Student: The target is a CUB domain-containing protein from Euteleostomi. Its site spans several strands, nearby loops and a short helix near the chain's end.

Target: MNHCWCLFYILVPCFSNFTAPMGTVLSPDYPEGYGNNLNCVWLIISEPGSRIHLAFNDFDLEPPYDFLTVRDGDQSEATMLGRFSGAEVPSHLTSNSNILQLEFQADHSMSGRGFNITYSSEQTISYLKIYLY

Starting minibinder: GQLSPGEQEEKEEKERERVLRNIRAQKRNALRMYEMAMGNIESQMQDFMENVAPGLGPEKVQMVMQEFQQEQQELHESYQMLMQKLNQQEAQQ

How is each design judged?

Tutor: Structures and outcomes all come from computer prediction, with nothing measured. Each design makes swaps in the two-helix binder and is compared with the best design so far.

Student: What does M to R at position 36 do?

Tutor: Predicted affinity is higher, and the swap is kept. In the first helix, M36 has no steady contact, whereas arginine lies against target H53 and forms a salt bridge with target E122. That charge pairing probably outweighs a few contacts lost elsewhere.

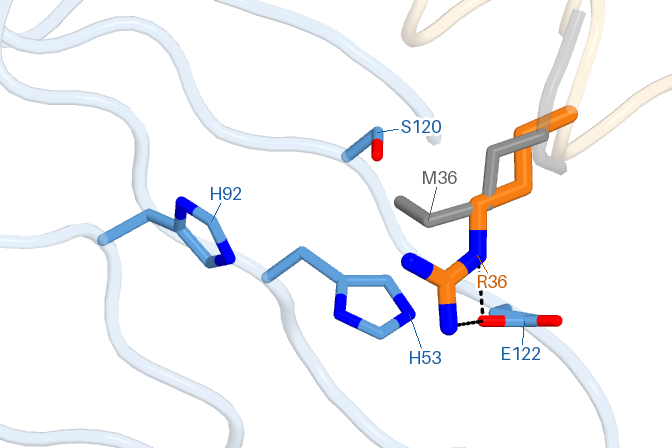
M to R at position 36, with the old side chain gray, the new orange, and target residues including H53 and E122 blue. In every panel, a dashed line is a polar contact in that particular model; the discussion ignores those that don't recur across predictions.

Student: And Q to M at position 44, E to D at 71 and L to Y at 82?

Tutor: Predicted affinity is much lower, so these are dropped. All three original residues only graze the target, and the variant cannot be placed reliably, so the contacts don't explain the loss.

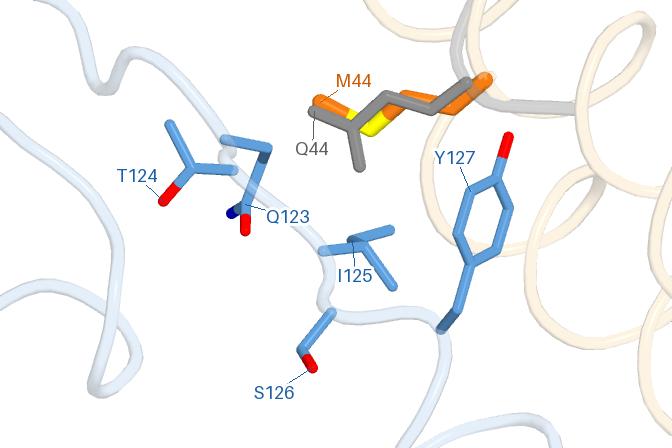
Q to M at position 44, near target Q123 and I125.

Student: What about L to P at position 56 with L to K at 82?

Tutor: The pair gives far lower predicted affinity, with no dependable binding arrangement. Binder L56 rests on target Y131, and proline may disrupt that contact and its helix, though the lysine could also contribute.

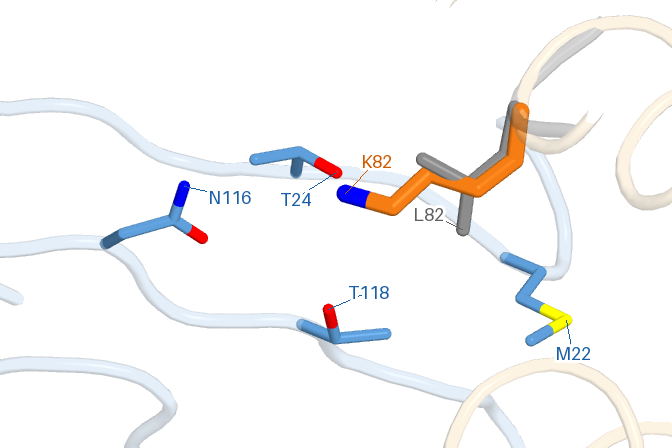
L to K at position 82, overlaid on the earlier pose near target M22 and T118.

Student: D to V at position 47?

Tutor: Predicted affinity is lower, so D47 stays. It hydrogen-bonds to target Y127, which valine's side chain cannot do. That is a plausible cause, although the variant's placement is uncertain.

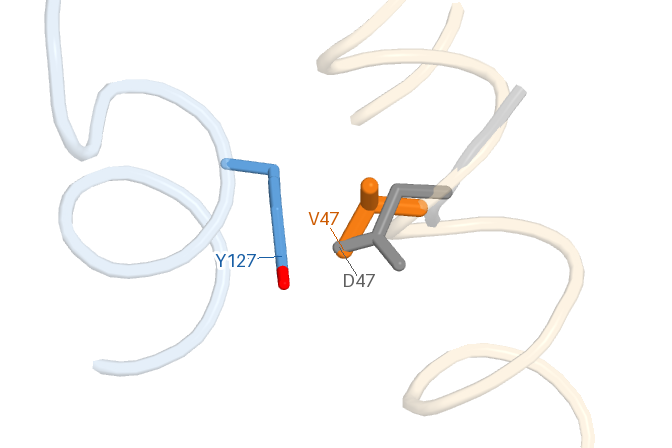
D to V at position 47, overlaid on the earlier pose beside target Y127.

Student: How about R to M at position 36, A to Q at 37 and V to I at 64?

Tutor: Predicted affinity is about the same, and none is kept. The salt bridge to target E122 goes, but Q37 hydrogen-bonds to target H53 and S120, beyond alanine's reach, and I64 meets target Y131. Gains and losses may cancel.

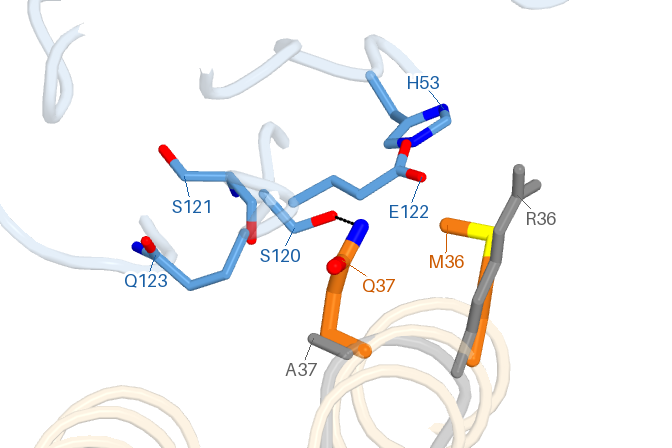
A to Q at position 37 and R to M at 36, near target H53, S120 and E122.

Student: What happens with S to F at position 78?

Tutor: Predicted affinity is much lower. This small serine in the second helix sits against target M22. With phenylalanine no credible complex emerges, suggesting there is no room for a ring.

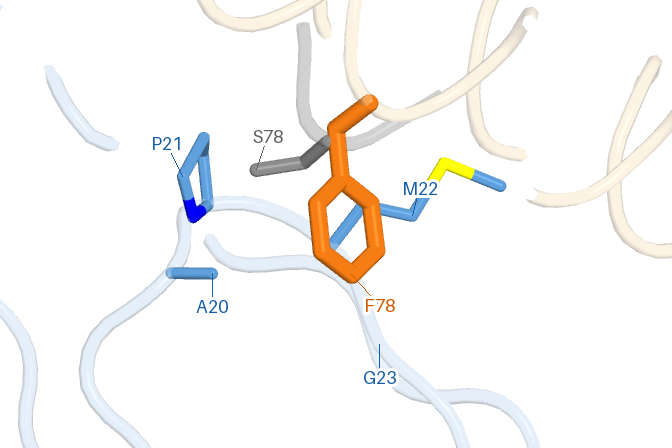
S to F at position 78, near target P21 and M22.

Student: And L to F at position 56, E to Y at 71 and E to M at 74?

Tutor: Predicted affinity is much higher, making this the best design so far. Where E71 hardly reaches the target, Y71 lies across target P21, Q123 and I125 and hydrogen-bonds to the backbone of target S121. F56 and M74 keep their predecessors' partners, target Y131 and P21 respectively. Less charged side chains plausibly suit this largely nonpolar patch, but no swap can be credited separately.

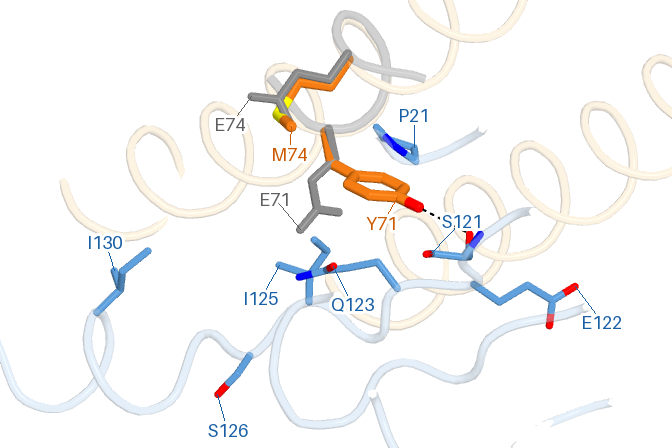
E to Y at position 71 and E to M at 74, near target P21, Q123 and I125.

Student: M to V at position 33?

Tutor: Predicted affinity is essentially unchanged, so M33 stays. Methionine spans the target's strands at H53 to A55 and T118 to S120. The shorter valine keeps target T118 and S120 and adds M22, while new hydrogen bonds from binder R36 may compensate for the rest.

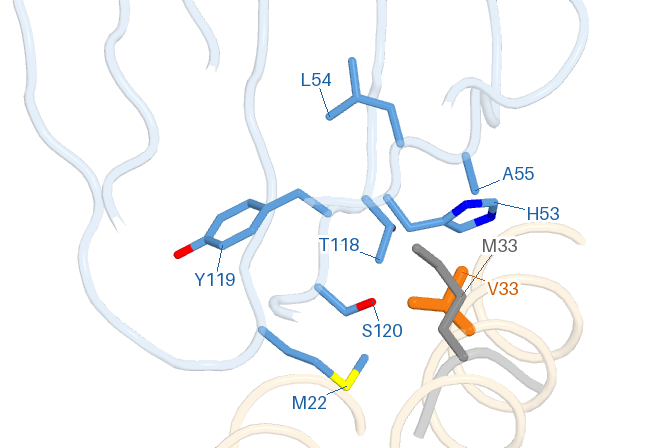
M to V at position 33, near target M22, T118 and S120.

Student: What of N to H at position 40, K to T at 60 and V to D at 64?

Tutor: Together they leave predicted affinity far lower. Positions 40 and 60 lose hydrogen bonds to the target backbone at Q123 and Y131. D64 puts a charge against target Y127 and loses valine's contact with target I130. Any of these could matter.

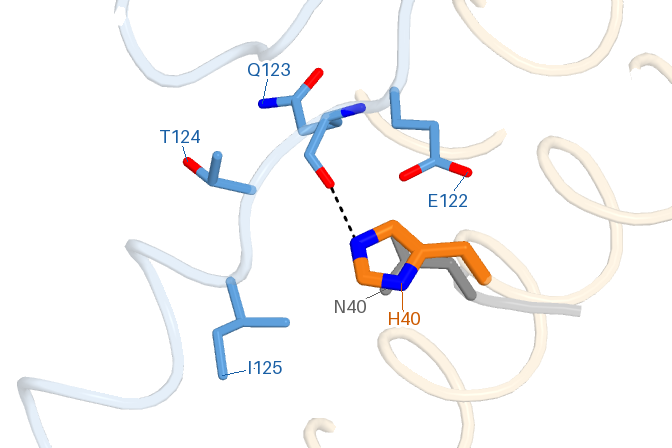
N to H at position 40, near target E122 and Q123.

Student: M to F at position 33 with F to L at 68?

Tutor: Predicted affinity is much lower. F33 keeps methionine's partners, but L68 loses target I125. The binder also shifts, and its F48, V52 and F56 lose contacts with target Y127 and Y131. Either swap might drive that movement.

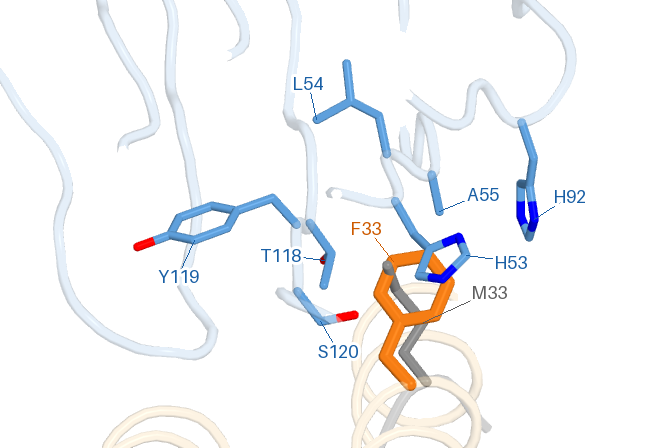
M to F at position 33, near target H53, A55 and T118.

Student: And R to E at position 18, F to M at 68 and L to R at 82?

Tutor: This design has far lower predicted affinity and no reliable placement. Removing the like charge near target R113 looks helpful, but losing F68's ring against target I125 and Y127, or adding a charge near target M22, may outweigh it.

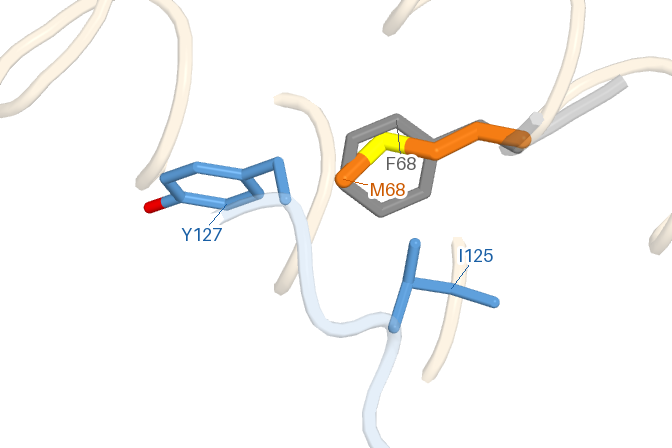
F to M at position 68, overlaid on the earlier pose near target I125 and Y127.

Student: What about Q to K at position 26, M to I at 33 and R to K at 36?

Tutor: Predicted affinity is much lower, and the new contacts cannot be trusted. Q26's hydrogen bond to target N116 and M33's broad strand contact are both at risk, while R36 only brushes the target at this stage. The cause remains unresolved.

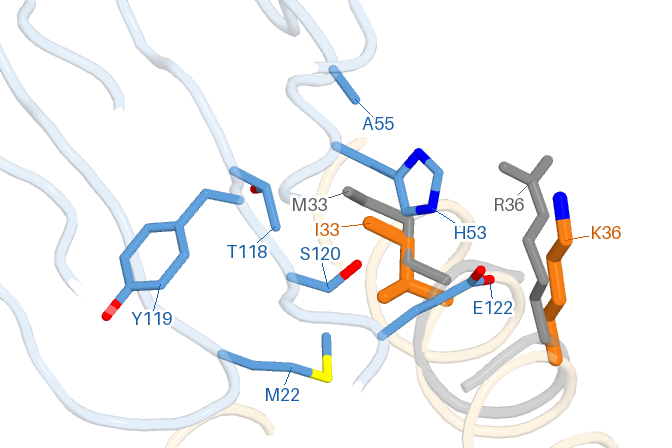
M to I at position 33 and R to K at 36, overlaid on the earlier pose near target H53 and E122.

Student: A to V at position 25 with V to T at 61?

Tutor: Predicted affinity is higher, and both carry forward. V25 reaches target N57, where alanine has no steady contact, while position 61 has none before or after. Binder K60 and M63 also gain contacts with target Y133. The valine is the more direct explanation, but an indirect effect of T61 is possible.

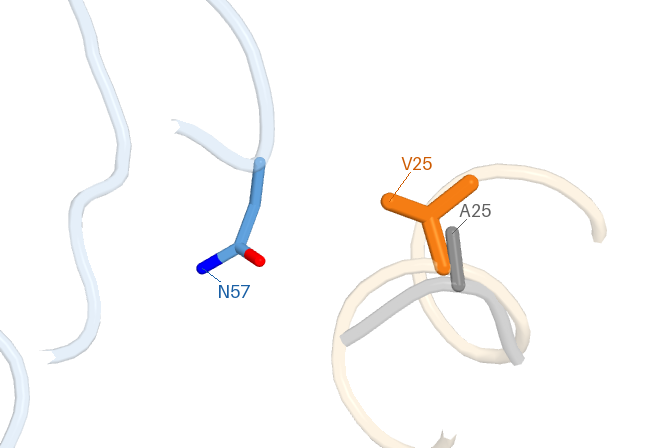
A to V at position 25, beside target N57.

Student: How about Q to L at position 44 and K to F at 60?

Tutor: Much lower predicted affinity follows, without a convincing complex. Q44 hydrogen-bonds to the target backbone at Q123 and I125, and K60 does so at Y131 and Y133. Neither nonpolar side chain can replace those bonds, which probably explains the loss.

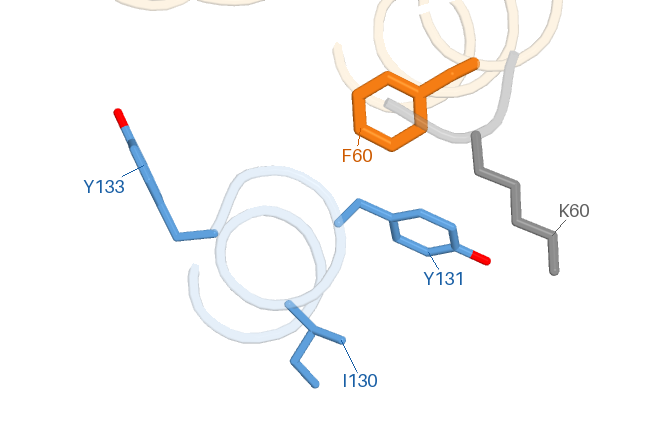
K to F at position 60, near target I130, Y131 and Y133.

Student: S to Y at position 78?

Tutor: Predicted affinity is far lower, and the binder's position becomes uncertain. S78 now hydrogen-bonds to the backbone of target M22. Tyrosine also has a hydroxyl, but like phenylalanine it is probably too bulky.

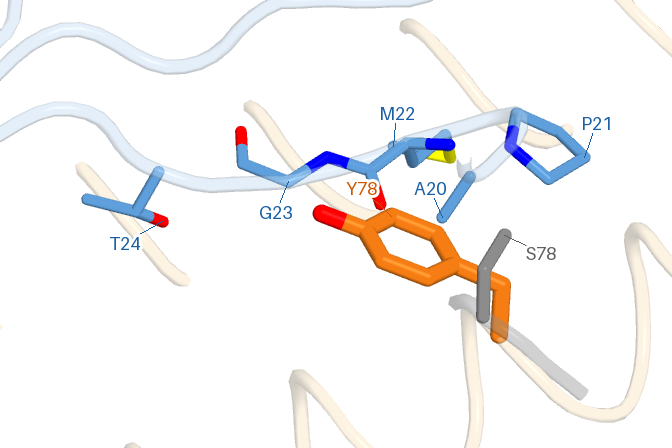
S to Y at position 78, overlaid on the earlier pose near target P21 and M22.

Student: And Y to E at position 34, Q to R at 44 and M to K at 74?

Tutor: Predicted affinity is much lower, with no trustworthy arrangement. Y34 and M74 cover the nonpolar target residues M22 and P21. Charges probably suit those spots poorly, and arginine may not reproduce Q44's bonds to the target backbone.

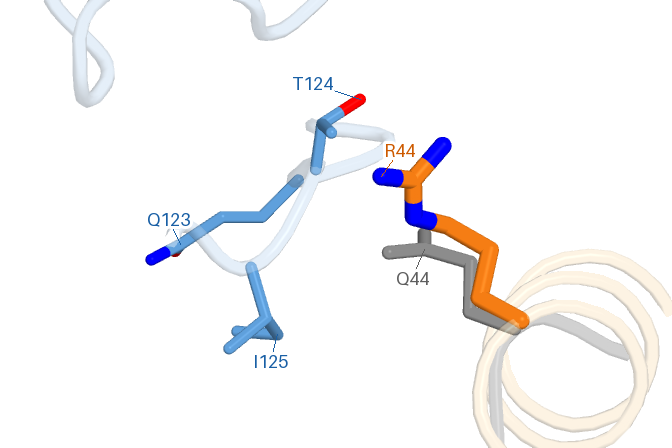
Q to R at position 44, overlaid on the earlier pose near target Q123 and I125.

Student: What about I to Y at position 41 with S to V at 78?

Tutor: These give far lower predicted affinity. Y41 keeps target Q123 but loses I125. V78 touches target P21 and M22 without serine's hydrogen bond, and binder R36 loses its salt bridge. Crowding by either larger residue could be responsible.

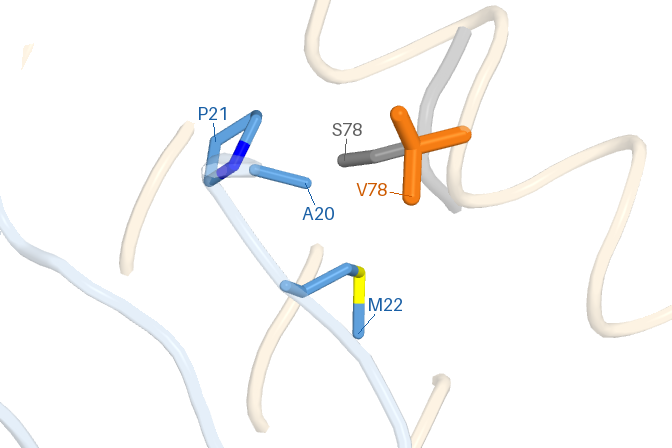
S to V at position 78, near target P21 and M22.

Student: Which design is best overall?

Tutor: The one carrying V25, R36, F56, T61, Y71 and M74, whose predicted affinity is much higher than the start's.

Its sequence: GQLSPGEQEEKEEKERERVLRNIRVQKRNALRMYERAMGNIESQMQDFMENVAPGFGPEKTQMVMQEFQQYQQMLHESYQMLMQKLNQQEAQQ

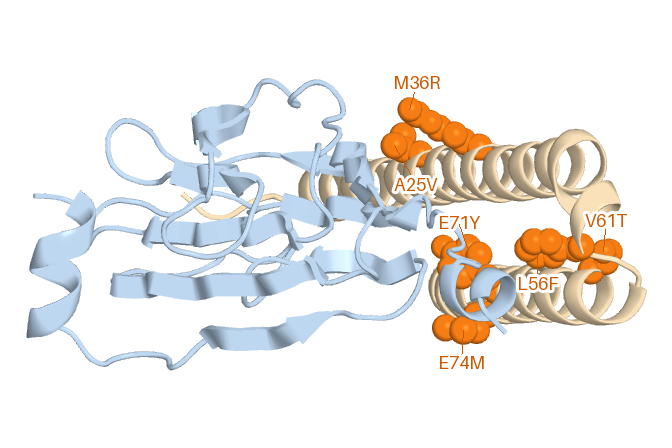
The final complex, with the target pale blue, the binder pale orange and side chains changed from the start as orange spheres.

Student: So what does this target want from a binder?

Tutor: The predictions favor nonpolar and aromatic cover. Binder M33 lies on the strands, where valine is also tolerated. Binder Y34, Y71, M74 and L75 surround target P21 and M22, while binder F48, F56, V64 and F68 line the target stretch from I125 to Y131, and V25 meets target N57.

They also favor well-placed polar side chains: R36 by target E122, Q26 by target N116, Q44 and K60 reaching the target backbone, and aspartate over valine at 47. Keep position 78 small, avoiding aromatic rings. Less certainly, since those swaps come in groups, avoid new charges on the nonpolar patches, proline at 56, losing the ring at 68, and nonpolar replacements at 44 and 60.